# Mutating a minibinder against a Myxococcia acyl-CoA thioesterase

Target, acyl-CoA thioesterase from Myxococcia: MSPVLPDRSLFKVKVDMEVRWGDMDALGHVNNARYLTFFETARIAYFGSLGPDKRISVEGATPVLARVTCDYLRPVEYPATLQVGVRVTRVGSTSFEFEHLVLDKATGEPCAFGTAVLVAFDLRTRAKAPLPESIRARIREVDGL

Starting minibinder: SEFLIDFNDFNSVEISAFFDEDGDIAFLLNLRNEEGRYEVTLAKDEKEPEFENFDDGETETYEGADPELYDYFADLFS

A model of the two together, with the target as the first chain:
């Protein structure tokens, strides 16, 4: 049963990603597990120019992935460019949820769709923490939540 | 990467992280294809992860450890 996809116009942050030969499995298609890394790259871009792997580690909390889902809609072969759209759909006191929509940039065909739940975690206390205001402000700015 | 669980066999996946009894991170995978749903617990040093097909209730044991997949998820969820 294929999922009902959100309207692509809802995704205001989009990242182009070139499929690499090393992303392929032995049958010539992108390994489905690799989409989870494509999602991660897009989530990092959502938060602006801080670059990948930037962490709030001293006094703040850093979002960590708690759950991810992916529906695989259409296999992708090298060479291809994927457009990965990302948006936040829910914001809680300590958590928020992303949607990711992967399109083949050349054809516009949906290739994958998935969600991720991230939880703000104070790495020093090893406990859930309130979402930092910088994260809340970015989500409000991009997705109006 | 060469995972023993071939994600290309499934059209839908869900992965959740939790801490096991030893305080190590572990992953609960829910995998779905046209034949059914399968549940796998992937733990540090797990030798024989178990599948369970929820559509008929049978448990299918995945033979062998998948340490590369565990490491992949450990990085992804870190």
């Amino acid at each position: 049963m294929s999922p009902v996809l959100p309207d692509r116009s809802l995704f205001k942050v989009k990242v182009d990603m070139e499929v690499r030969w090393g992303d392929m499995d032995a049958l010539g298609h992108v390994n489905n597990a690799r989409y989870l890394t494509f999602f991660e790259t897009a989530r990092i871009a959502y938060f602006g120019s801080l670059g990948p792997d930037k962490r709030i580690s001293v006094e703040g909390a850093t979002p960590v992935l708690a759950r991810v889902t992916c529906d695989y809609l259409r296999p992708v072969e090298y060479p291809a460019t994927l457009q990965v759209g990302v948006r936040v759909t829910r914001v809680g006191s300590t958590s928020f949820e992303f949607e990711h929509l992967v399109l083949d940039k050349a054809t516009g065909e949906p290739c994958a769709f998935g969600t991720a739940v991230l939880v703000a975690f104070d790495l020093r206390t090893r406990a859930k923490a309130p979402l930092p205001e910088s994260i809340r402000a970015r989500i409000r700015e991009v997705d109006g939540l | 990467s060469e995972f023993l669980i071939d994600f290309n066999d499934f059209n839908s996946v869900e992965i959740s992280a939790f801490f096991d009894e030893d305080g190590d991170i572990a992953f609960l995978l829910n995998l779905r294809n046209e034949e059914g749903r399968y549940e796998v617990t992937l733990a540090k040093d797990e030798k024989e992860p178990e599948f369970e097909n929820f559509d008929d209730g049978e448990t299918e044991t995945y033979e062998g450890a998948d340490p590369e997949l565990y490491d992949y998820f450990a990085d992804l969820f870190s």

Nothing was assayed, so every structure and every effect on binding is a model's prediction.

## Phenylalanine 7 to leucine, tyrosine 72 to phenylalanine

Against the target, these mutations made for a better predicted binder, which became the parent. In a binder loop, Leu7 kept the backbone hydrogen bond to target Asn32 and the packing on Ala33, but no longer packed on Asn32. Binder Phe3 also left Ala33.

On the binder's helix, Tyr72 had hydrogen-bonded to target Ala33 and Thr37. Phe72, lacking the hydroxyl, lost those bonds and packed on Leu36 as well as Ala33. A nonpolar ring may suit this helical patch, although neither mutation was tried alone.

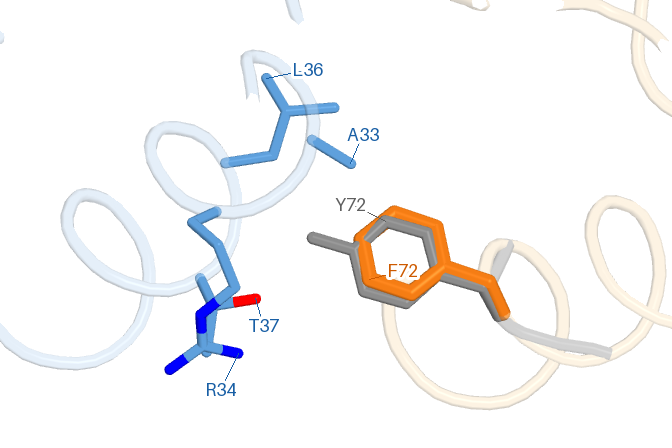
Binder tyrosine 72 to phenylalanine beside target Ala33, Arg34, Leu36 and Thr37, with the old side chain gray, the new one orange and target residues blue. Dashes in these pictures mark polar contacts in a single prediction; the description keeps to bonds found in a majority of the models.

## Glutamate 46 to glutamine, phenylalanine 51 to lysine, aspartate 56 to threonine

With these mutations, the binder likely ranked alongside the parent, which was retained. Loop positions 46 and 56 and strand position 51 had no lasting contact with the target before or after, which may explain why the changes in charge mattered little.

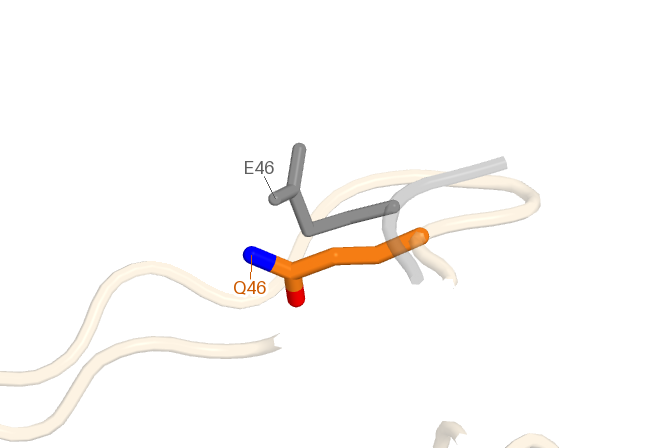
Binder glutamate 46 to glutamine, with no target residue near enough to draw.

## Phenylalanine 10 to leucine, phenylalanine 77 to methionine

This variant was expected to bind much less tightly than the parent and was dropped. Loop residue Leu10 packed on target Tyr72 but lost Phe10's backbone hydrogen bond to Asn32. Nearby, binder Asn8 lost its hydrogen bonds to Asp25 and Asn32, and Leu7 left Ala33.

On the binder's helix, Phe77 had covered target strand residues Leu65 through Val68. Met77 gained a backbone bond to Leu65 but no longer reached Val68. A loosened loop, the missing ring or both could have been responsible.

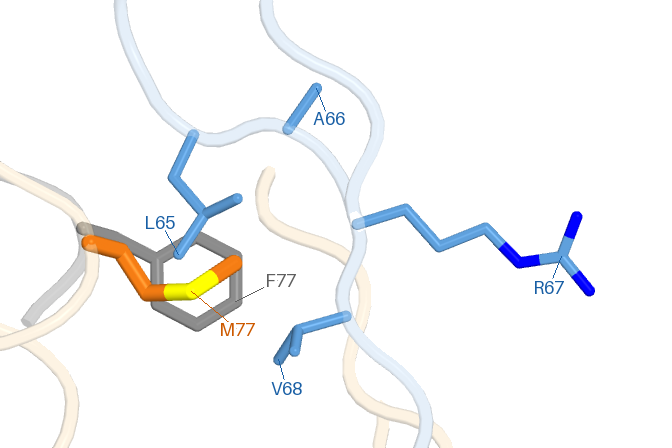
Binder phenylalanine 77 to methionine beside target Leu65, Ala66, Arg67 and Val68.

## Glutamate 2 to lysine, alanine 65 to glycine

These mutations left predicted binding essentially unchanged, and the parent stayed. Both lay in binder loops that made no stable target contact at these positions, with either the old or the new residues.

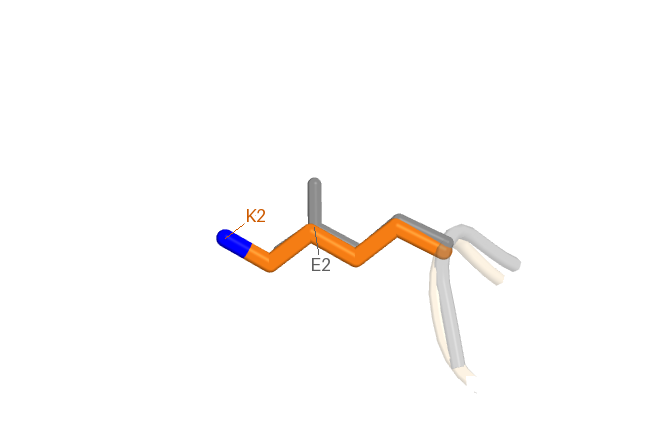
Binder glutamate 2 to lysine, with no target residue in range.

## Valine 13 to alanine, leucine 76 to alanine

With both alanines, the binder was predicted to rank below the parent and was set aside. In the binder's first strand, Ala13 kept the backbone pairing with target Cys70 but lost valine's packing on Cys70 and Tyr72. On the helix, Leu76 had rested against target Leu36, Glu40 and Leu65, whereas Ala76 only grazed the latter two.

New packing by binder Asn8 on Asn32 and Phe73 on Leu36 apparently did not compensate. A methyl group was probably too small at one or both sites.

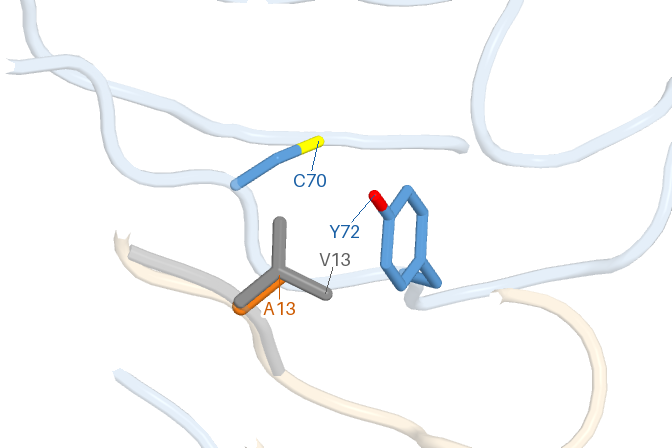
Binder valine 13 to alanine beside target Cys70 and Tyr72.

## Isoleucine 15 to threonine, serine 16 to tyrosine, serine 78 to tryptophan

This variant was expected to bind far more weakly than the parent and was discarded. It could not be placed reliably on the target, so its contacts were unknown. In the parent's first strand, Ile15 had paired with and packed on target Val68, while Ser16 had brushed Ala66 and Arg67. Terminal Ser78 had made no lasting contact. Polar threonine may have suited Val68 poorly, but either new ring could also have interfered.

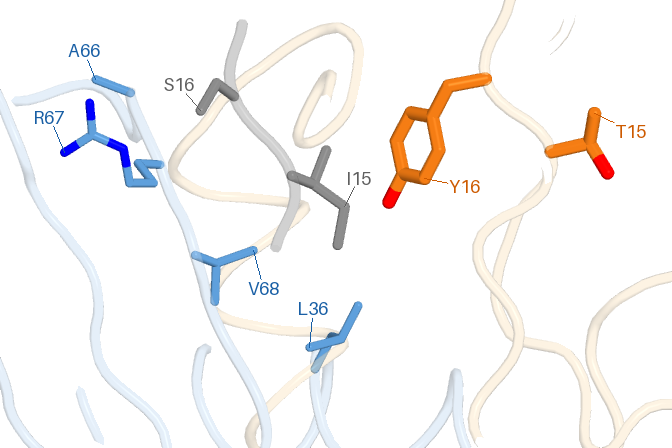
Binder isoleucine 15 to threonine and serine 16 to tyrosine, overlaid on the parent's pose beside target Leu36, Ala66, Arg67 and Val68.

## Phenylalanine 54 to leucine, alanine 65 to glycine, aspartate 66 to alanine

Together these mutations made for a better predicted binder, which became the parent. Binder loop positions 54 and 65 and helix position 66 had no persistent target contact before or after, and binder Asn8 lost its hydrogen bond to target Asp25. The contacts did not explain the gain.

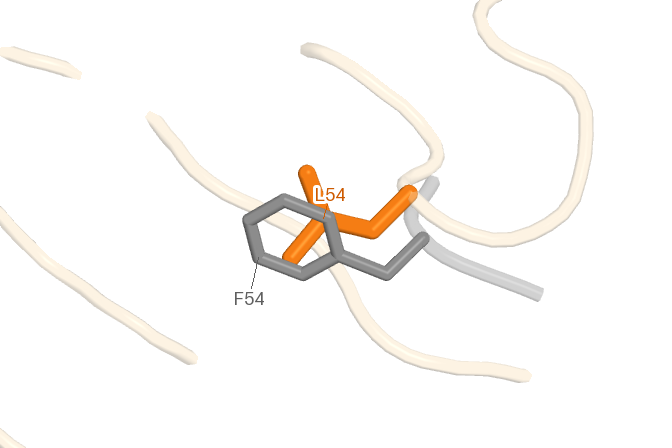
Binder phenylalanine 54 to leucine, with no target residue close enough to show.

## Glutamate 14 to tyrosine, phenylalanine 77 to tryptophan

With these larger side chains, the binder likely ranked far below the parent and was not kept. In the first strand, Tyr14 packed on target Arg67 and Thr69, as glutamate had. Trp77 kept the packing on target Leu65, Ala66 and Val68, and added Arg67 and a hydrogen bond to Leu65's backbone.

The contacts alone did not account for the decline. Removing a negative charge beside Arg67 may have hurt, or tryptophan may have fitted awkwardly.

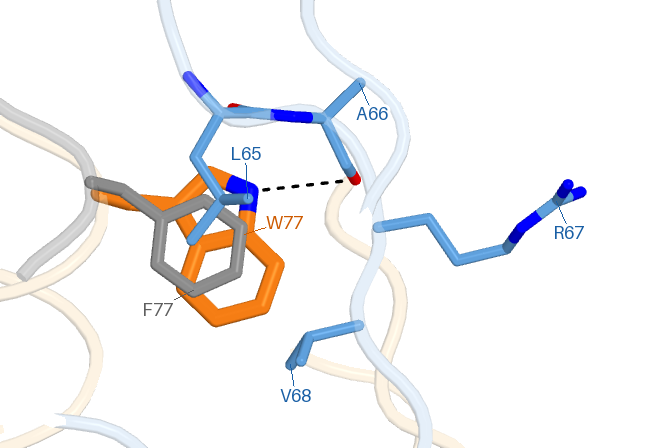
Binder phenylalanine 77 to tryptophan beside target Leu65, Ala66, Arg67 and Val68.

## Alanine 17 to valine, phenylalanine 77 to arginine

This variant was expected to bind less tightly than the parent, which stayed. Strand residue Val17 kept the backbone pairing with target Ala66 and added packing there. Arg77 held none of phenylalanine's contacts, and neighboring Leu76 left target Glu40. A charged side chain facing a nonpolar patch seemed the likelier cause, though it was not isolated.

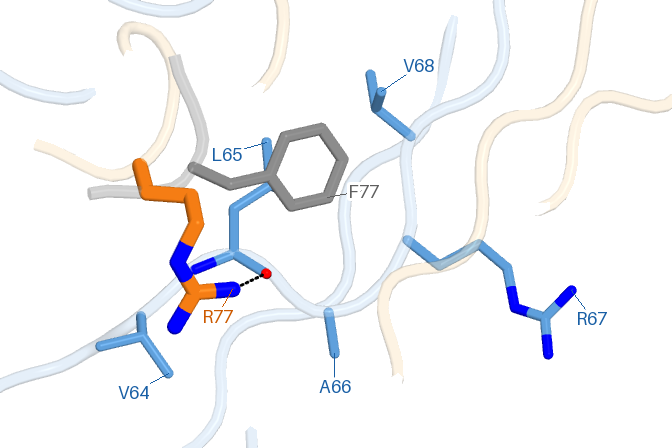
Binder phenylalanine 77 to arginine beside target Val64 through Val68.

## Aspartate 56 to threonine, proline 67 to alanine

Against the target, this pair made for a binder predicted to be about as good as the parent, and it was not adopted. Neither loop position 56 nor helix position 67 engaged the target steadily, before or after.

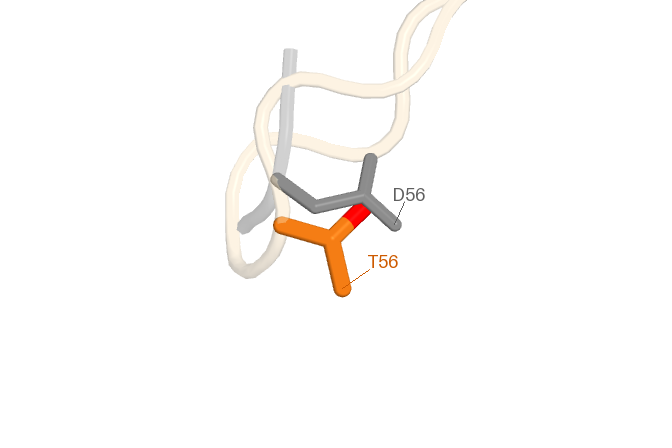
Binder aspartate 56 to threonine, with no target residue nearby to draw.

## Leucine 7 to serine, glutamate 14 to lysine, serine 16 to leucine

With these mutations, the binder likely ranked below the parent and was dropped. Ser7 lost leucine's contacts with target Asn32 and Ala33, which binder Ile5 took over. Binder Asp6 replaced Asn8 against Asn31, Asn8 lost its bond to Asn32, and Phe72 left Leu36.

In the strand, Lys14 kept target Thr69 but lost Arg67, on which Leu16 now packed. Repulsion between lysine and arginine, or the apparent shift of the loop, could have explained the result.

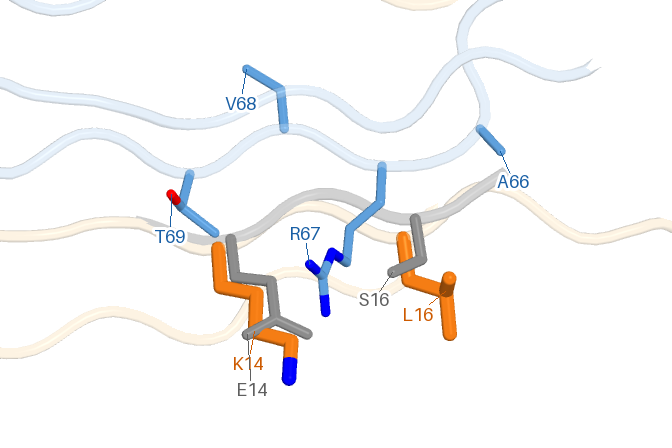
Binder glutamate 14 to lysine and serine 16 to leucine beside target Ala66, Arg67, Val68 and Thr69.

## Leucine 4 to alanine, asparagine 30 to phenylalanine

This variant was expected to bind about as well as the parent, which was retained. Position 4, in a binder loop, and position 30, in its second strand, formed no lasting target contacts in either design.

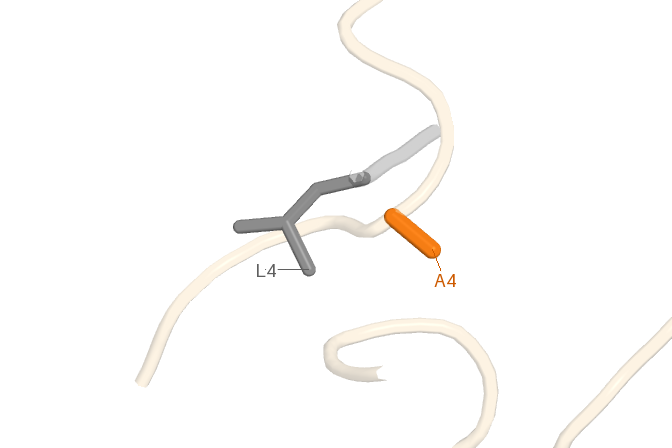
Binder leucine 4 to alanine, with no target residue within drawing range.

## Asparagine 8 to leucine, arginine 32 to glutamine

These mutations made for a worse predicted binder and were not kept. Binder Asn8 had packed on target Asn31 and hydrogen-bonded to Asn32's backbone. Leu8 merely packed on Asp25 and Asn32, and neighboring Leu7 left Ala33. In the binder's second strand, Gln32 lost arginine's faint contact with target Asp71. The polar target loop probably suited an amide better than a hydrocarbon, although losing a positive charge near Asp71 may have contributed.

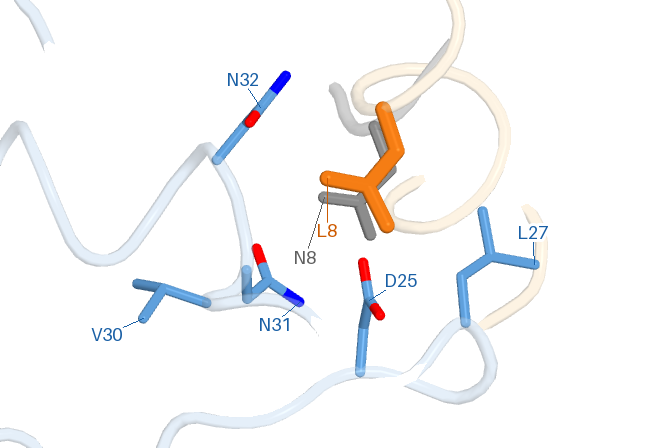
Binder asparagine 8 to leucine beside target Asp25, Leu27, Val30, Asn31 and Asn32.

## Phenylalanine 3 to tyrosine, lysine 47 to glutamate

With this pair, the binder likely ranked level with the parent, which stayed. Neither loop position held a target contact before or after. Binder Ser16 gained a hydrogen bond to target Arg67, without clear benefit.

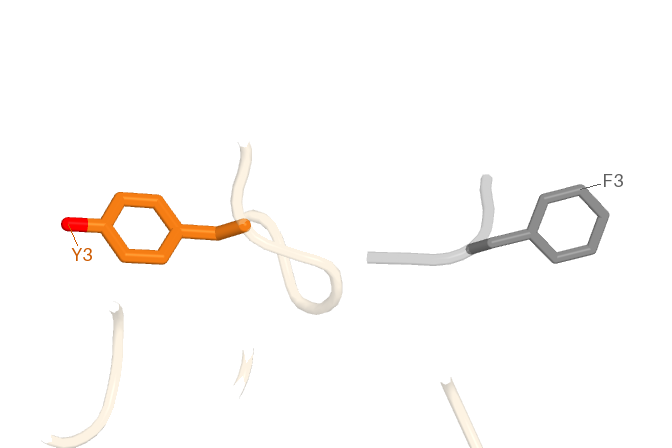
Binder phenylalanine 3 to tyrosine, with the parent overlaid on the new pose and no target residue near enough to draw.

## Phenylalanine 10 to leucine, phenylalanine 77 to valine

This variant was expected to bind less tightly than the parent and was set aside. Leu10 again exchanged the backbone bond to target Asn32 for packing on Tyr72. Val77 made a backbone bond to target Leu65 but lost all the ring's packing, presumably because it was too short. Binder Ser12 now packed on Asp71 instead of hydrogen-bonding to it, and Phe72 left Leu36. As with the earlier Leu10 variant, the two mutations' effects could not be separated.

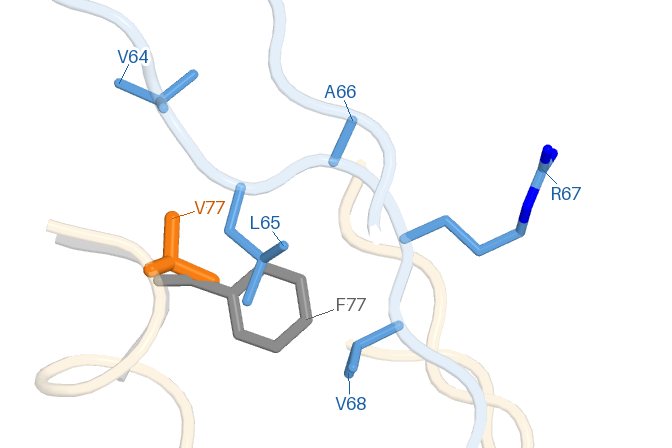
Binder phenylalanine 77 to valine beside target Val64 through Val68.

## Isoleucine 5 to leucine, threonine 59 to isoleucine

Against the target, these mutations made for a better predicted binder, which became the parent. Neither loop position 5 nor strand position 59 contacted the target consistently in either design, and binder Asn8 stopped packing on target Asn31. The interface offered no explanation for the gain.

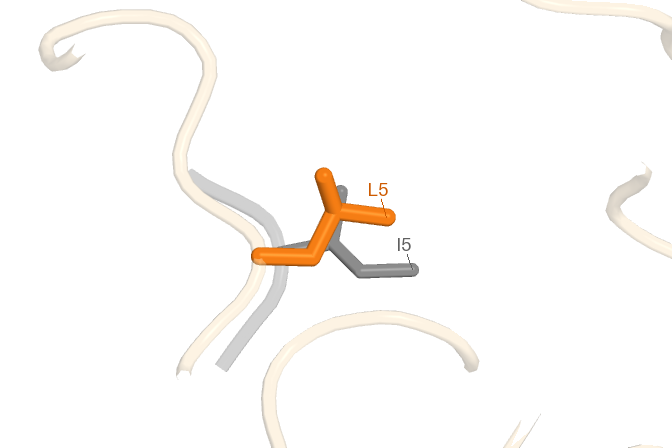
Binder isoleucine 5 to leucine, with no target residue close enough to show.

## Phenylalanine 10 to lysine, glutamate 14 to arginine, phenylalanine 19 to asparagine

With these mutations, the binder was predicted to rank far below the parent and was discarded. No trustworthy pose emerged. In the parent, Phe10's backbone had bonded to target Asn32, while strand residue Glu14 had packed on Arg67 and Thr69, and Phe19 on Arg126. Placing arginine beside target Arg67 may have been unfavorable, as may removing either ring.

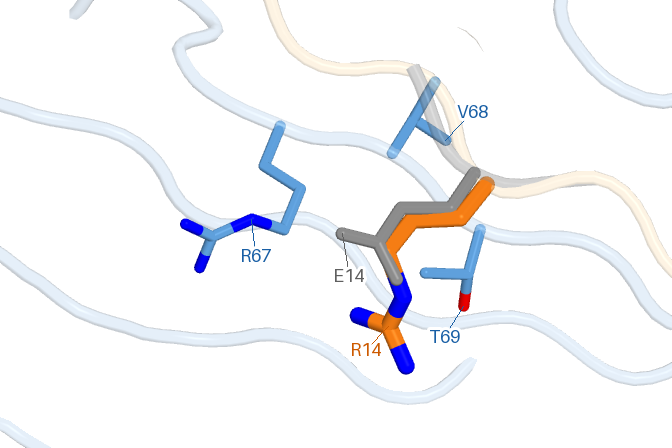
Binder glutamate 14 to arginine, overlaid on the parent's pose beside target Arg67, Val68 and Thr69.

## The final design

The best design was the last parent: SEFLLDLNDFNSVEISAFFDEDGDIAFLLNLRNEEGRYEVTLAKDEKEPEFENLDDGEIETYEGGAPELYDFFADLFS

It carried Leu5, Leu7, Leu54, Ile59, Gly65, Ala66 and Phe72. It was predicted to bind far better than the starting design, with a confidently modelled interface.

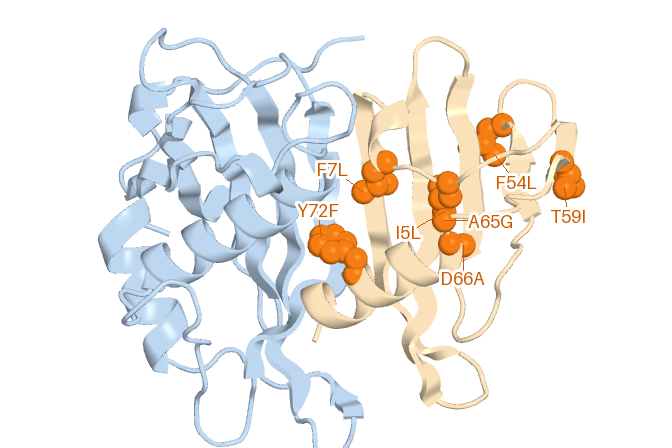
The final complex, with the target pale blue, the binder pale orange and side chains that differ from the start as orange spheres.

## What the target wanted from a binder

Because mutations always came in groups, preferences at single positions remained inferences. The predictions favored a binder strand whose residues 11, 13, 15 and 17 paired through the backbone with target Tyr72, Cys70, Val68 and Ala66. Branched nonpolar Val13 and Ile15 supplied packing, Ser12 hydrogen-bonded to target Asp71, and acidic Glu14 lay against Arg67. Further along, binder Phe19 and Gly23 met target Arg126.

On the binder's helix, they favored nonpolar Phe72 against target Ala33, Leu36 and Thr37, Leu76 against Leu36, Glu40 and Leu65, and Phe77 against Leu65, Ala66 and Val68. In the binder's loop, they favored Leu7 on target Ala33, polar Asn8 bonded to Asn32, and retention of Phe10.

The predictions disfavored variants that shrank these nonpolar side chains or made them polar, put leucine at position 8, replaced Glu14 with a basic or aromatic residue, or exchanged Phe77, even for a larger ring. Mutations away from the interface were neutral or helpful, for reasons the contacts did not reveal.